# Editing a nanobody against a tRNA-modifying enzyme

The starting design was a 123-residue nanobody modelled against tRNA-uridine aminocarboxypropyltransferase from Oceanospirillaceae.

Target sequence: MADQYCQSCGLAQAWCCCELITNEHTRLEFALLLHENEPARPTTTSKIIQKVLPRTTSYIWQRKEPPQQLIERISAPETNAWLLFPADREDLIPRSQAFRPTKEGQKPLIIVPDGTWKEVRKIIRKSPWLDHLPLLAFDPSTPSRYDLRRNPDADHLCTAETVAELLKLNGEEQQASSLNEALDLFIERYKASKLN

Starting nanobody: QVQLQESGGGLVQAGGSLRVSCAASGRTSSNYAMAWFRQAPGKEREFLAAMYSSGITYYGDSVRGRFTISRDYAKNSVDLQLDGLRPEDTAVYYCAASVFIAALQSAEGQAYWGQGTQVTVSS

Folding the sequences together gives this model.
Amino acid sequence: MADQYCQSCGLAQAWCCCELITNEHTRLEFALLLHENEPARPTTTSKIIQKVLPRTTSYIWQRKEPPQQLIERISAPETNAWLLFPADREDLIPRSQAFRPTKEGQKPLIIVPDGTWKEVRKIIRKSPWLDHLPLLAFDPSTPSRYDLRRNPDADHLCTAETVAELLKLNGEEQQASSLNEALDLFIERYKASKLN
Amino acid sequence: QVQLQESGGGLVQAGGSLRVSCAASGRTSSNYAMAWFRQAPGKEREFLAAMYSSGITYYGDSVRGRFTISRDYAKNSVDLQLDGLRPEDTAVYYCAASVFIAALQSAEGQAYWGQGTQVTVSS
């Protein structure tokens, strides 16, 4: 009974899609900064990101216990860290920067906050160790094809979709395509599992 | 994901007007912020105008109120109205799209791009 769900993709075992998902090497490395409520959500796409993109590490964000390992990575002089930020219209444009993954002597690391809109804004507002990072600001009013509107997190762009767009922007088109295909498969299987 | 096709270029007399259009396919145009650039012979691509999905518009300094970006919902396109054209406006006009805001304010190529449409202004 406890193992009725796949630990890797989060679907019920009968609907598991893991054998159909291809791992992809990426030039970009990702750090998923998960709100403490996100891992338990059945519609989270962070597991799909990690399954497709092995150069991905997850960290749990808690307001009073920030992830020290990630803070140390961001502070390292060899790290070119960028924050993926859902920018609304109030103060977004002056803070946005064109993506520059290549810097002499450094390796790019993309910090990807994950949670509801409210949760992501709270992570950013309550994490001063993120304030110095250049921002990859995306337009949060972009409609999501990830159409699980009945879950509590349905009012923001799907995290996996945003990661796929960044990969495509960086010329990693095959990797973006594989992530989008895995996301489509997950959505199909999730919906099918709810009908039974 | 998105394919862009520009149209509406051509030859026009100085002082005249022209409308260039950018049709997006794949995802709807409401899914991406859209921008217009131009490239004159021997010059770098120059930012002209952007329209974000929120409806906010932003114009480059060289436009000086002569160009107007708008969305045509019937054609599902983002258009640039070019008024008061001068010979120095002669260029290939390019459409660009991205979900990332800053990618549309730089010609450094991290957006989806159309093929371009030629605008030629004779004296």

The nanobody made most of its contacts through its third binding loop, CDR3. With each chain numbered sequentially, its Phe100 sat among target Leu84, Phe138, Thr162, Glu165, Leu166 and Leu169, while its Val99 and Ile101 paired backbones with target Asp139 and Ala137. Binder Tyr32 and Tyr112 hydrogen-bonded to target Glu165, and binder Ser53 to target Asp139 and Ser141.

All structures here were computed, so read every effect on binding as a prediction rather than a measurement. Each mutant was built from, and compared with, the best design so far, called the template.

Mutant 1. F100D put aspartate in place of the binder ring lying among the target's leucines. The prediction was that it weakened binding. No reliable bound structure emerged, probably because a small, charged side chain suits such a greasy pocket poorly.

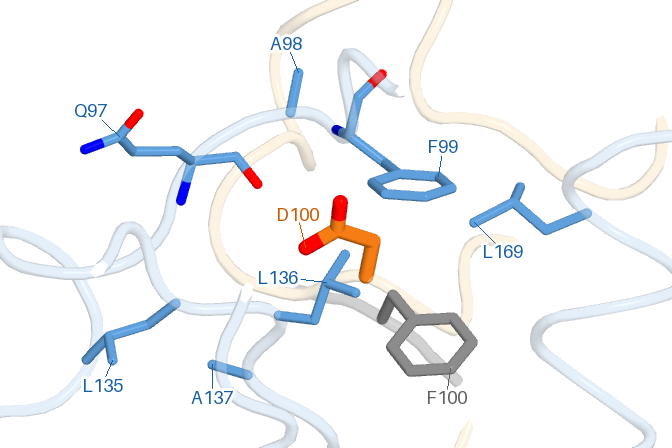
F100D near target Leu136 and Leu169, with the old side chain gray, the new one orange and target residues blue. Throughout, dashed lines are the polar contacts of just the one model drawn; the description keeps to bonds found in a majority of the models.

Mutant 2. A102N enlarged a CDR3 alanine that rested against target Ser96 and Gln97. With it in place, predicted binding was about the same, and the template was kept. The asparagine hydrogen-bonded to the Gln97 backbone, but losses elsewhere, including binder Ser53's backbone bond to target Asp139, may have offset that gain.

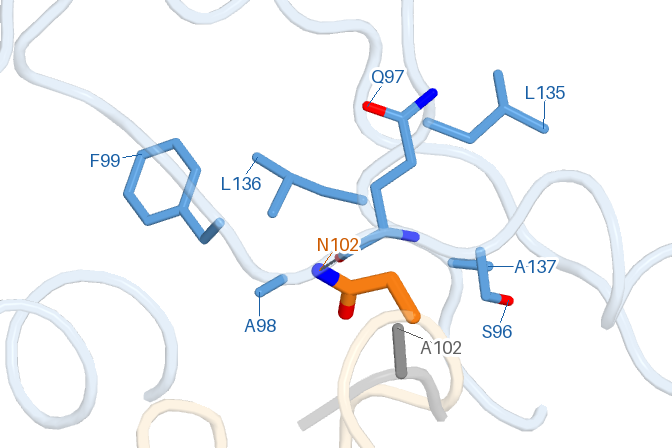
A102N beside target Ser96 and Gln97.

Mutant 3. F100H/I101L changed both the binder's pocket ring and the neighbor that paired with target Ala137. Swapping in the pair was predicted to leave a weaker binder. The model could not place it with confidence. Histidine's polarity may be responsible, though the two edits were not separated.

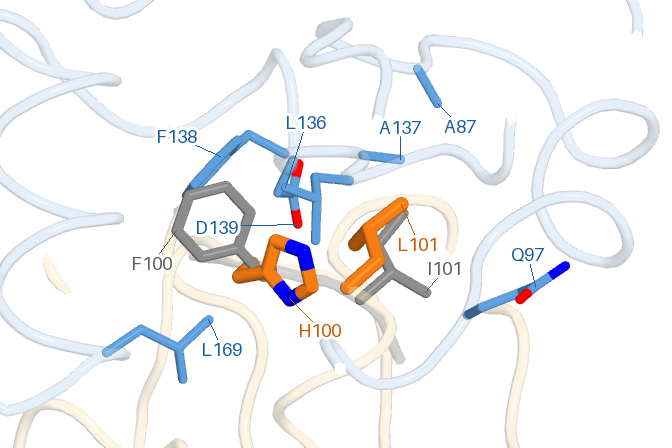
F100H/I101L with target Ala137, Phe138 and Leu169.

Mutant 4. G109N added a side chain at a CDR3 position with no steady target contact. The edit favored binding in the model, and this mutant became the template. Asn109 hydrogen-bonded to the backbone of target Phe99 and lay against that residue and Leu169, while binder Arg27 gained a salt bridge to target Asp184. An amide can satisfy exposed backbone groups, which likely helped extend the interface.

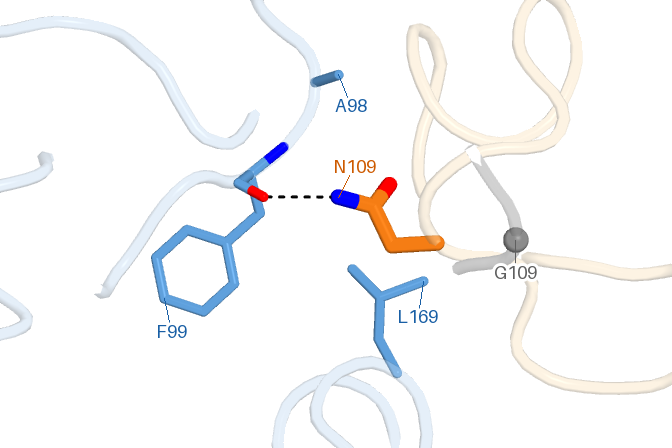
G109N beside target Ala98, Phe99 and Leu169.

Mutant 5. L104G removed a CDR3 leucine side chain that had no lasting contact with the target. Bearing this edit, the nanobody was expected to bind less strongly. Glycine made no steady contact either, so the contacts don't explain the result; a floppier loop is one possibility.

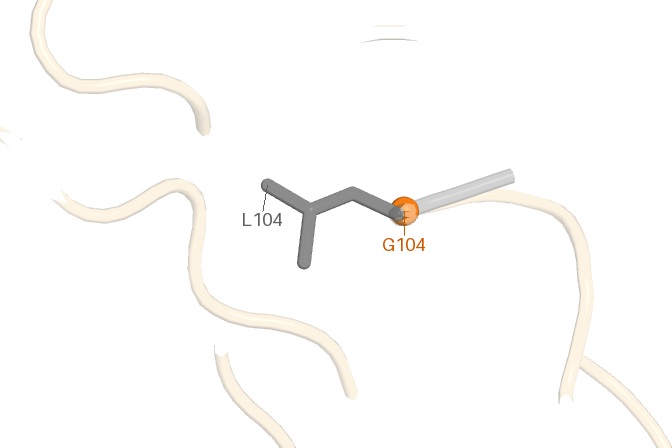
L104G, with no target residue near enough to draw.

Mutant 6. Y52R replaced a CDR2 tyrosine that, in this template, only grazed target Asp139. The model suggested that it strengthened binding, and it was carried forward. Arg52 formed salt bridges with target Glu90 and Asp139. A long, positive side chain between two acids apparently outweighed the backbone hydrogen bonds that binder Ser53 and Val99 lost with Asp139.

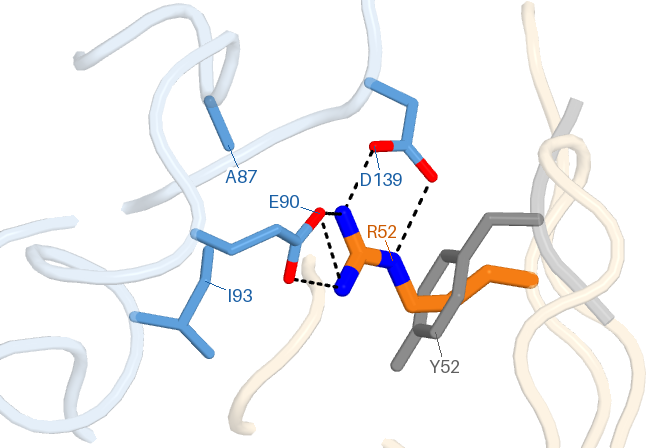
Y52R with target Glu90, Ile93 and Asp139.

Mutant 7. R27L exchanged the CDR1 arginine that formed salt bridges with target Glu161 and Asp184 and leaned on Asn180. With leucine there, computed binding was far weaker than the template's. Leu27 found no stable partner, presumably lacking both the reach and the charge for this acidic patch.

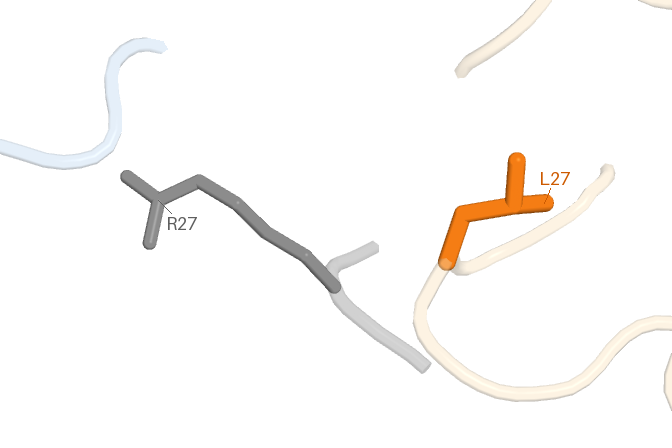
R27L, with no target residue close enough to show.

Mutant 8. S29Y/I101G altered a CDR1 serine that brushed target Ser141 and the CDR3 isoleucine that touched target Ile93, Ala137, Phe138 and Asp139. Swapping in both left a much weaker binder in the prediction. No dependable pose was found. Glycine could have cost packing and loosened the backbone pairing, but the tyrosine may also have contributed.

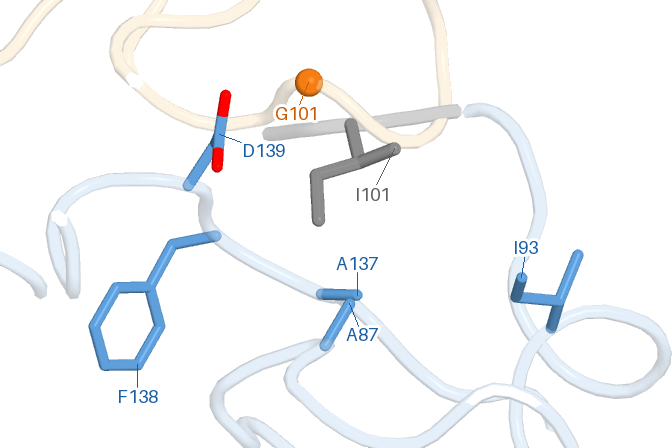
I101G with target Ile93, Ala137, Phe138 and Asp139.

Mutant 9. F100L put leucine in place of the binder ring, by now surrounded by target Leu84, Leu136, Thr162, Glu165, Leu166 and Leu169. This edit within the interface strongly disfavored modelled binding. The nanobody had no convincing placement, suggesting that the pocket needs the ring's size and flat shape as well as its greasiness.

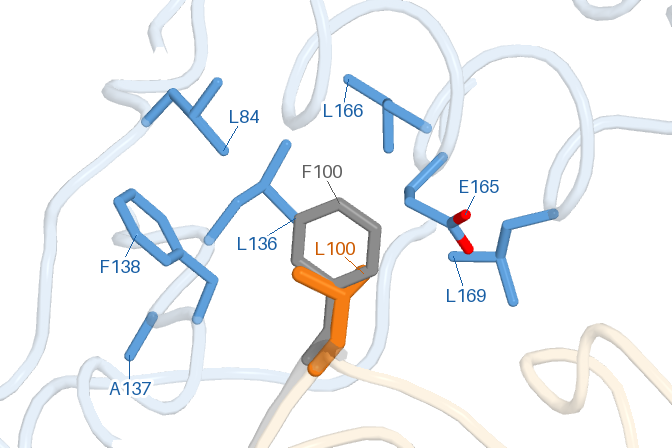
F100L among target Leu84, Leu136, Leu166 and Leu169.

Mutant 10. F100S placed serine in the same leucine-lined pocket. Bearing it, the nanobody was predicted to bind far less strongly. Its position on the target became uncertain, and a short, polar side chain would likely leave most of the pocket empty.

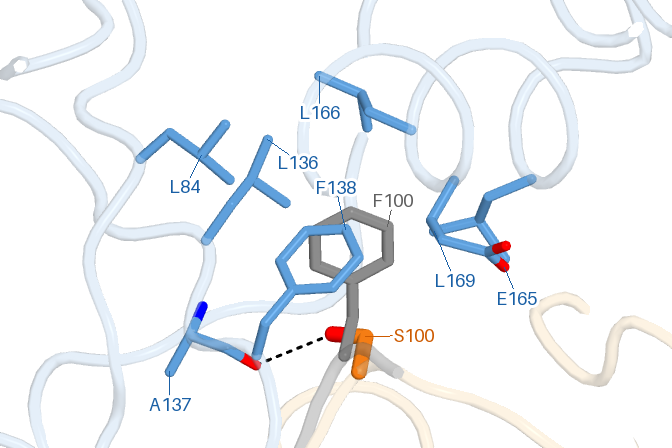
F100S with target Leu84, Leu136, Phe138 and Leu166.

Mutant 11. S54N/A103G changed a CDR2 serine that skimmed target Asp139 and a CDR3 alanine without steady contacts. The prediction was that the pair strengthened binding, and both edits entered the template. Asn54 lightly touched target Glu90 and Asp139, and Gly103 just reached target Ala98. Such faint contacts don't explain the gain, and neither edit can be credited alone.

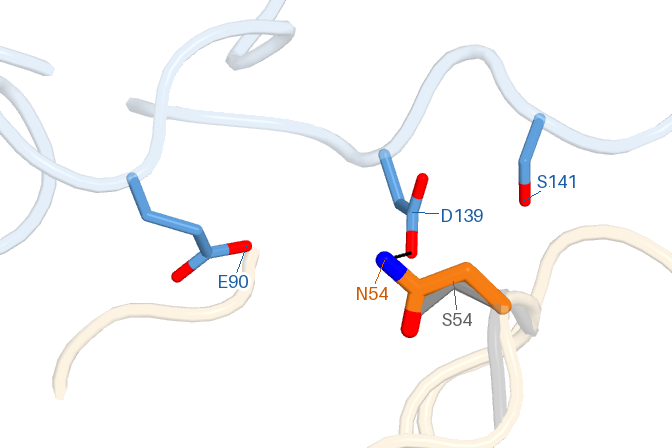
S54N near target Glu90, Asp139 and Ser141.

Mutant 12. R27D/Y112D replaced the binder arginine that engaged target Asn180 and Asp184, and the tyrosine that contacted target Glu165 and Lys168. With both aspartates in place, expected binding was far weaker. The model settled on no clear complex. Each edit put a negative charge near a target acid, so repulsion plausibly added to the loss of contacts.

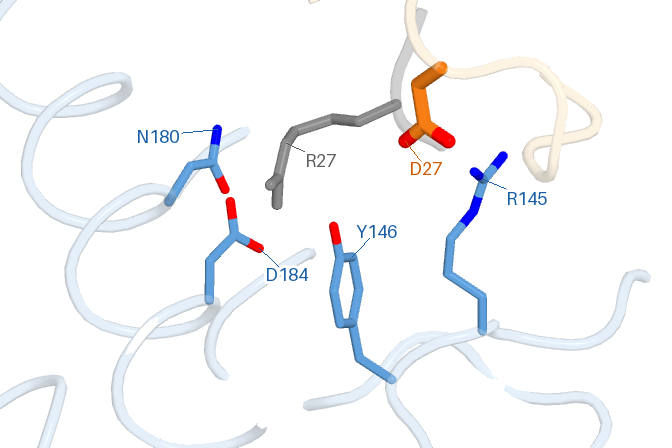
R27D with target Arg145, Asn180 and Asp184.

Mutant 13. Y112F removed only the hydroxyl from the binder tyrosine that hydrogen-bonded to target Glu165 and rested on Lys168. Swapping in phenylalanine was predicted to leave a far weaker binder. No trustworthy pose remained, which points to the hydroxyl's bond with Glu165 as important.

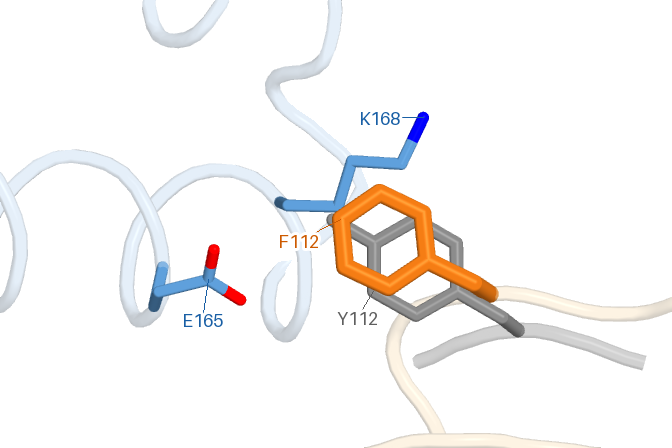
Y112F beside target Glu165 and Lys168.

Mutant 14. Y112G removed that tyrosine's whole side chain from beside target Glu165 and Lys168. The edit disfavored computed binding. Gly112 made no steady contact, and binder Ala111 lost touch with target Leu169. The missing hydrogen bond again fits, though the contacts don't explain why glycine cost less than phenylalanine.

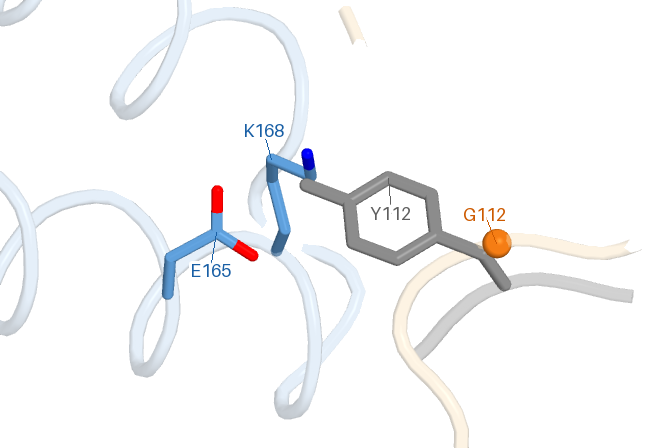
Y112G with target Glu165 and Lys168.

Mutant 15. F100W enlarged the binder ring in the target's leucine pocket. Bearing tryptophan, the nanobody bound much less strongly in the model. Trp100 still touched the leucines and added target Ala137 and Phe138, but lost Thr162. Binder Ile101 and Ala111 also stopped packing against target Ala137 and Leu169, respectively, so the extra bulk probably disturbed the surrounding fit.

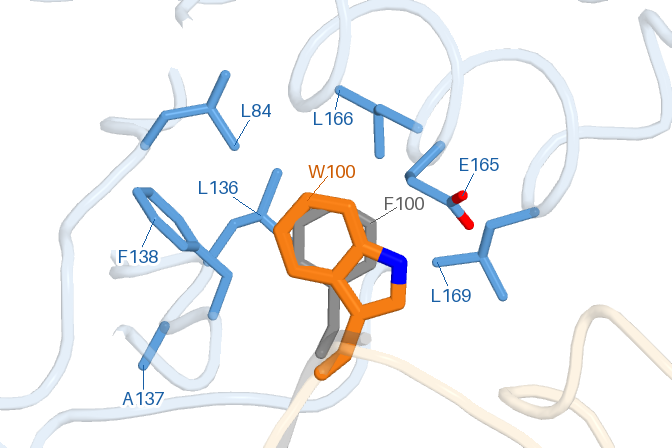
F100W among target Leu84, Leu136, Ala137, Phe138 and Leu169.

Mutant 16. V99D replaced the CDR3 valine lying against target Glu165. The model indicated that it greatly weakened binding. No well-defined arrangement emerged, perhaps because the new acid would face Glu165 while partly shielded from water.

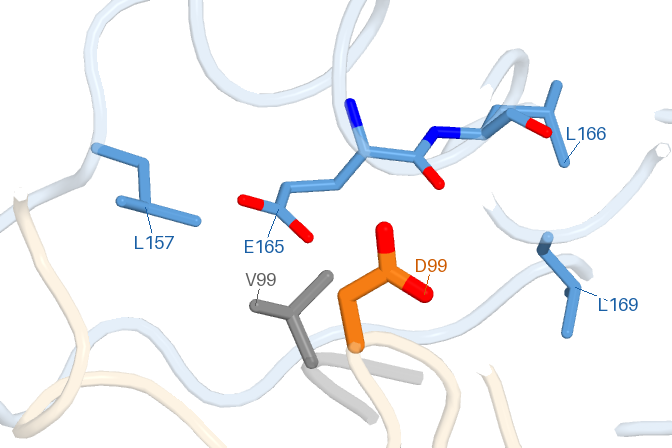
V99D near target Leu157, Glu165 and Leu166.

Mutant 17. I101K changed the binder isoleucine that touched target Ile93 and Ala137 and paired with the latter's backbone. With lysine in place, predicted binding was weaker than the template's. Lys101 kept the pairing, hydrogen-bonded to the backbone of target Ala87 and formed a salt bridge with Asp139. However, the Ile93 contact disappeared, as did binder Arg27's bridge to target Asp184. Those losses, and the cost of partly burying a charge, may have outweighed the new bonds.

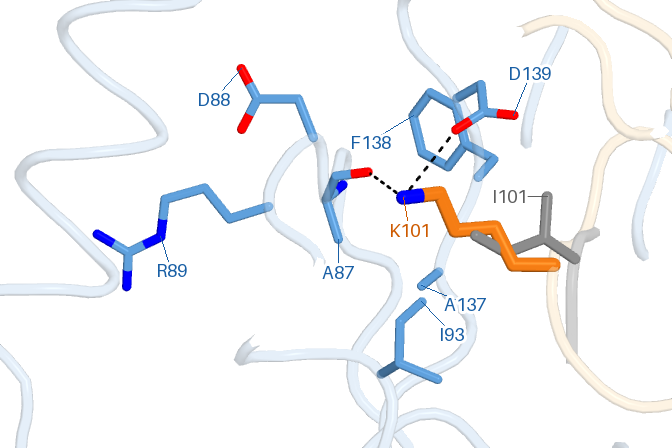
I101K with target Ala87, Ile93, Ala137 and Asp139.

Mutant 18. F100K put lysine where the binder ring met the target's leucines. This edit was computed to disfavor binding heavily. The nanobody could not be placed reliably, likely because a flexible, charged chain cannot stand in for a ring in a mostly nonpolar pocket, even with target Glu165 nearby.

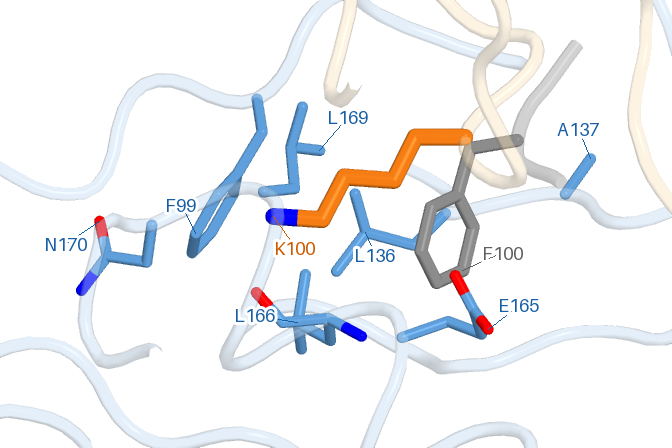
F100K with target Leu136, Glu165, Leu166 and Leu169.

The best design was mutant 11, carrying Y52R/S54N/A103G/G109N. It was predicted to bind far better than the starting design, with moderate confidence in the modelled interface.

Final nanobody: QVQLQESGGGLVQAGGSLRVSCAASGRTSSNYAMAWFRQAPGKEREFLAAMRSNGITYYGDSVRGRFTISRDYAKNSVDLQLDGLRPEDTAVYYCAASVFIAGLQSAENQAYWGQGTQVTVSS

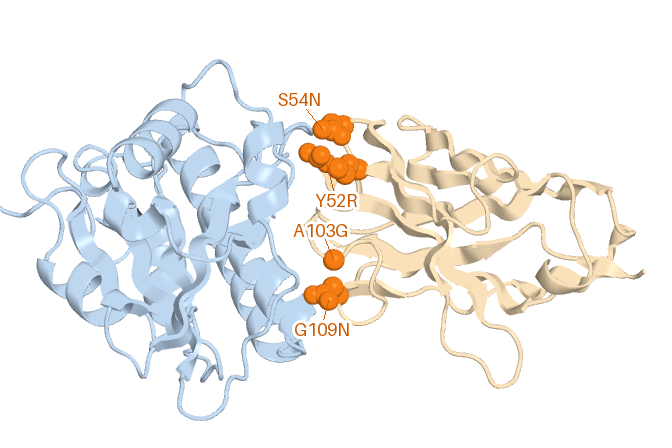
The final complex, with the target pale blue, the binder pale orange and side chains that differ from the start as orange spheres.

For this target, the predictions favored a hydrophobic CDR3 core with polar partners around it. Binder position 100 called for phenylalanine in the leucine pocket, flanked by nonpolar Val99 against target Glu165 and Ile101 along the backbone of target Ala137. Position 112 called for tyrosine, with its hydroxyl reaching Glu165.

Around that core, the predictions favored arginines facing the target's acids: binder Arg27 at Asp184, and binder Arg52 between Glu90 and Asp139. They also favored binder Asn109 against the backbone of target Phe99, and binder Asn54 and Gly103 as a pair. They argued against smaller, larger or charged replacements for binder Phe100, an acid at position 99, lysine at 101, and losing the charge at 27 or the hydroxyl at 112. Trimming binder Leu104 to glycine was disfavored too, even though it made no steady contact with the target.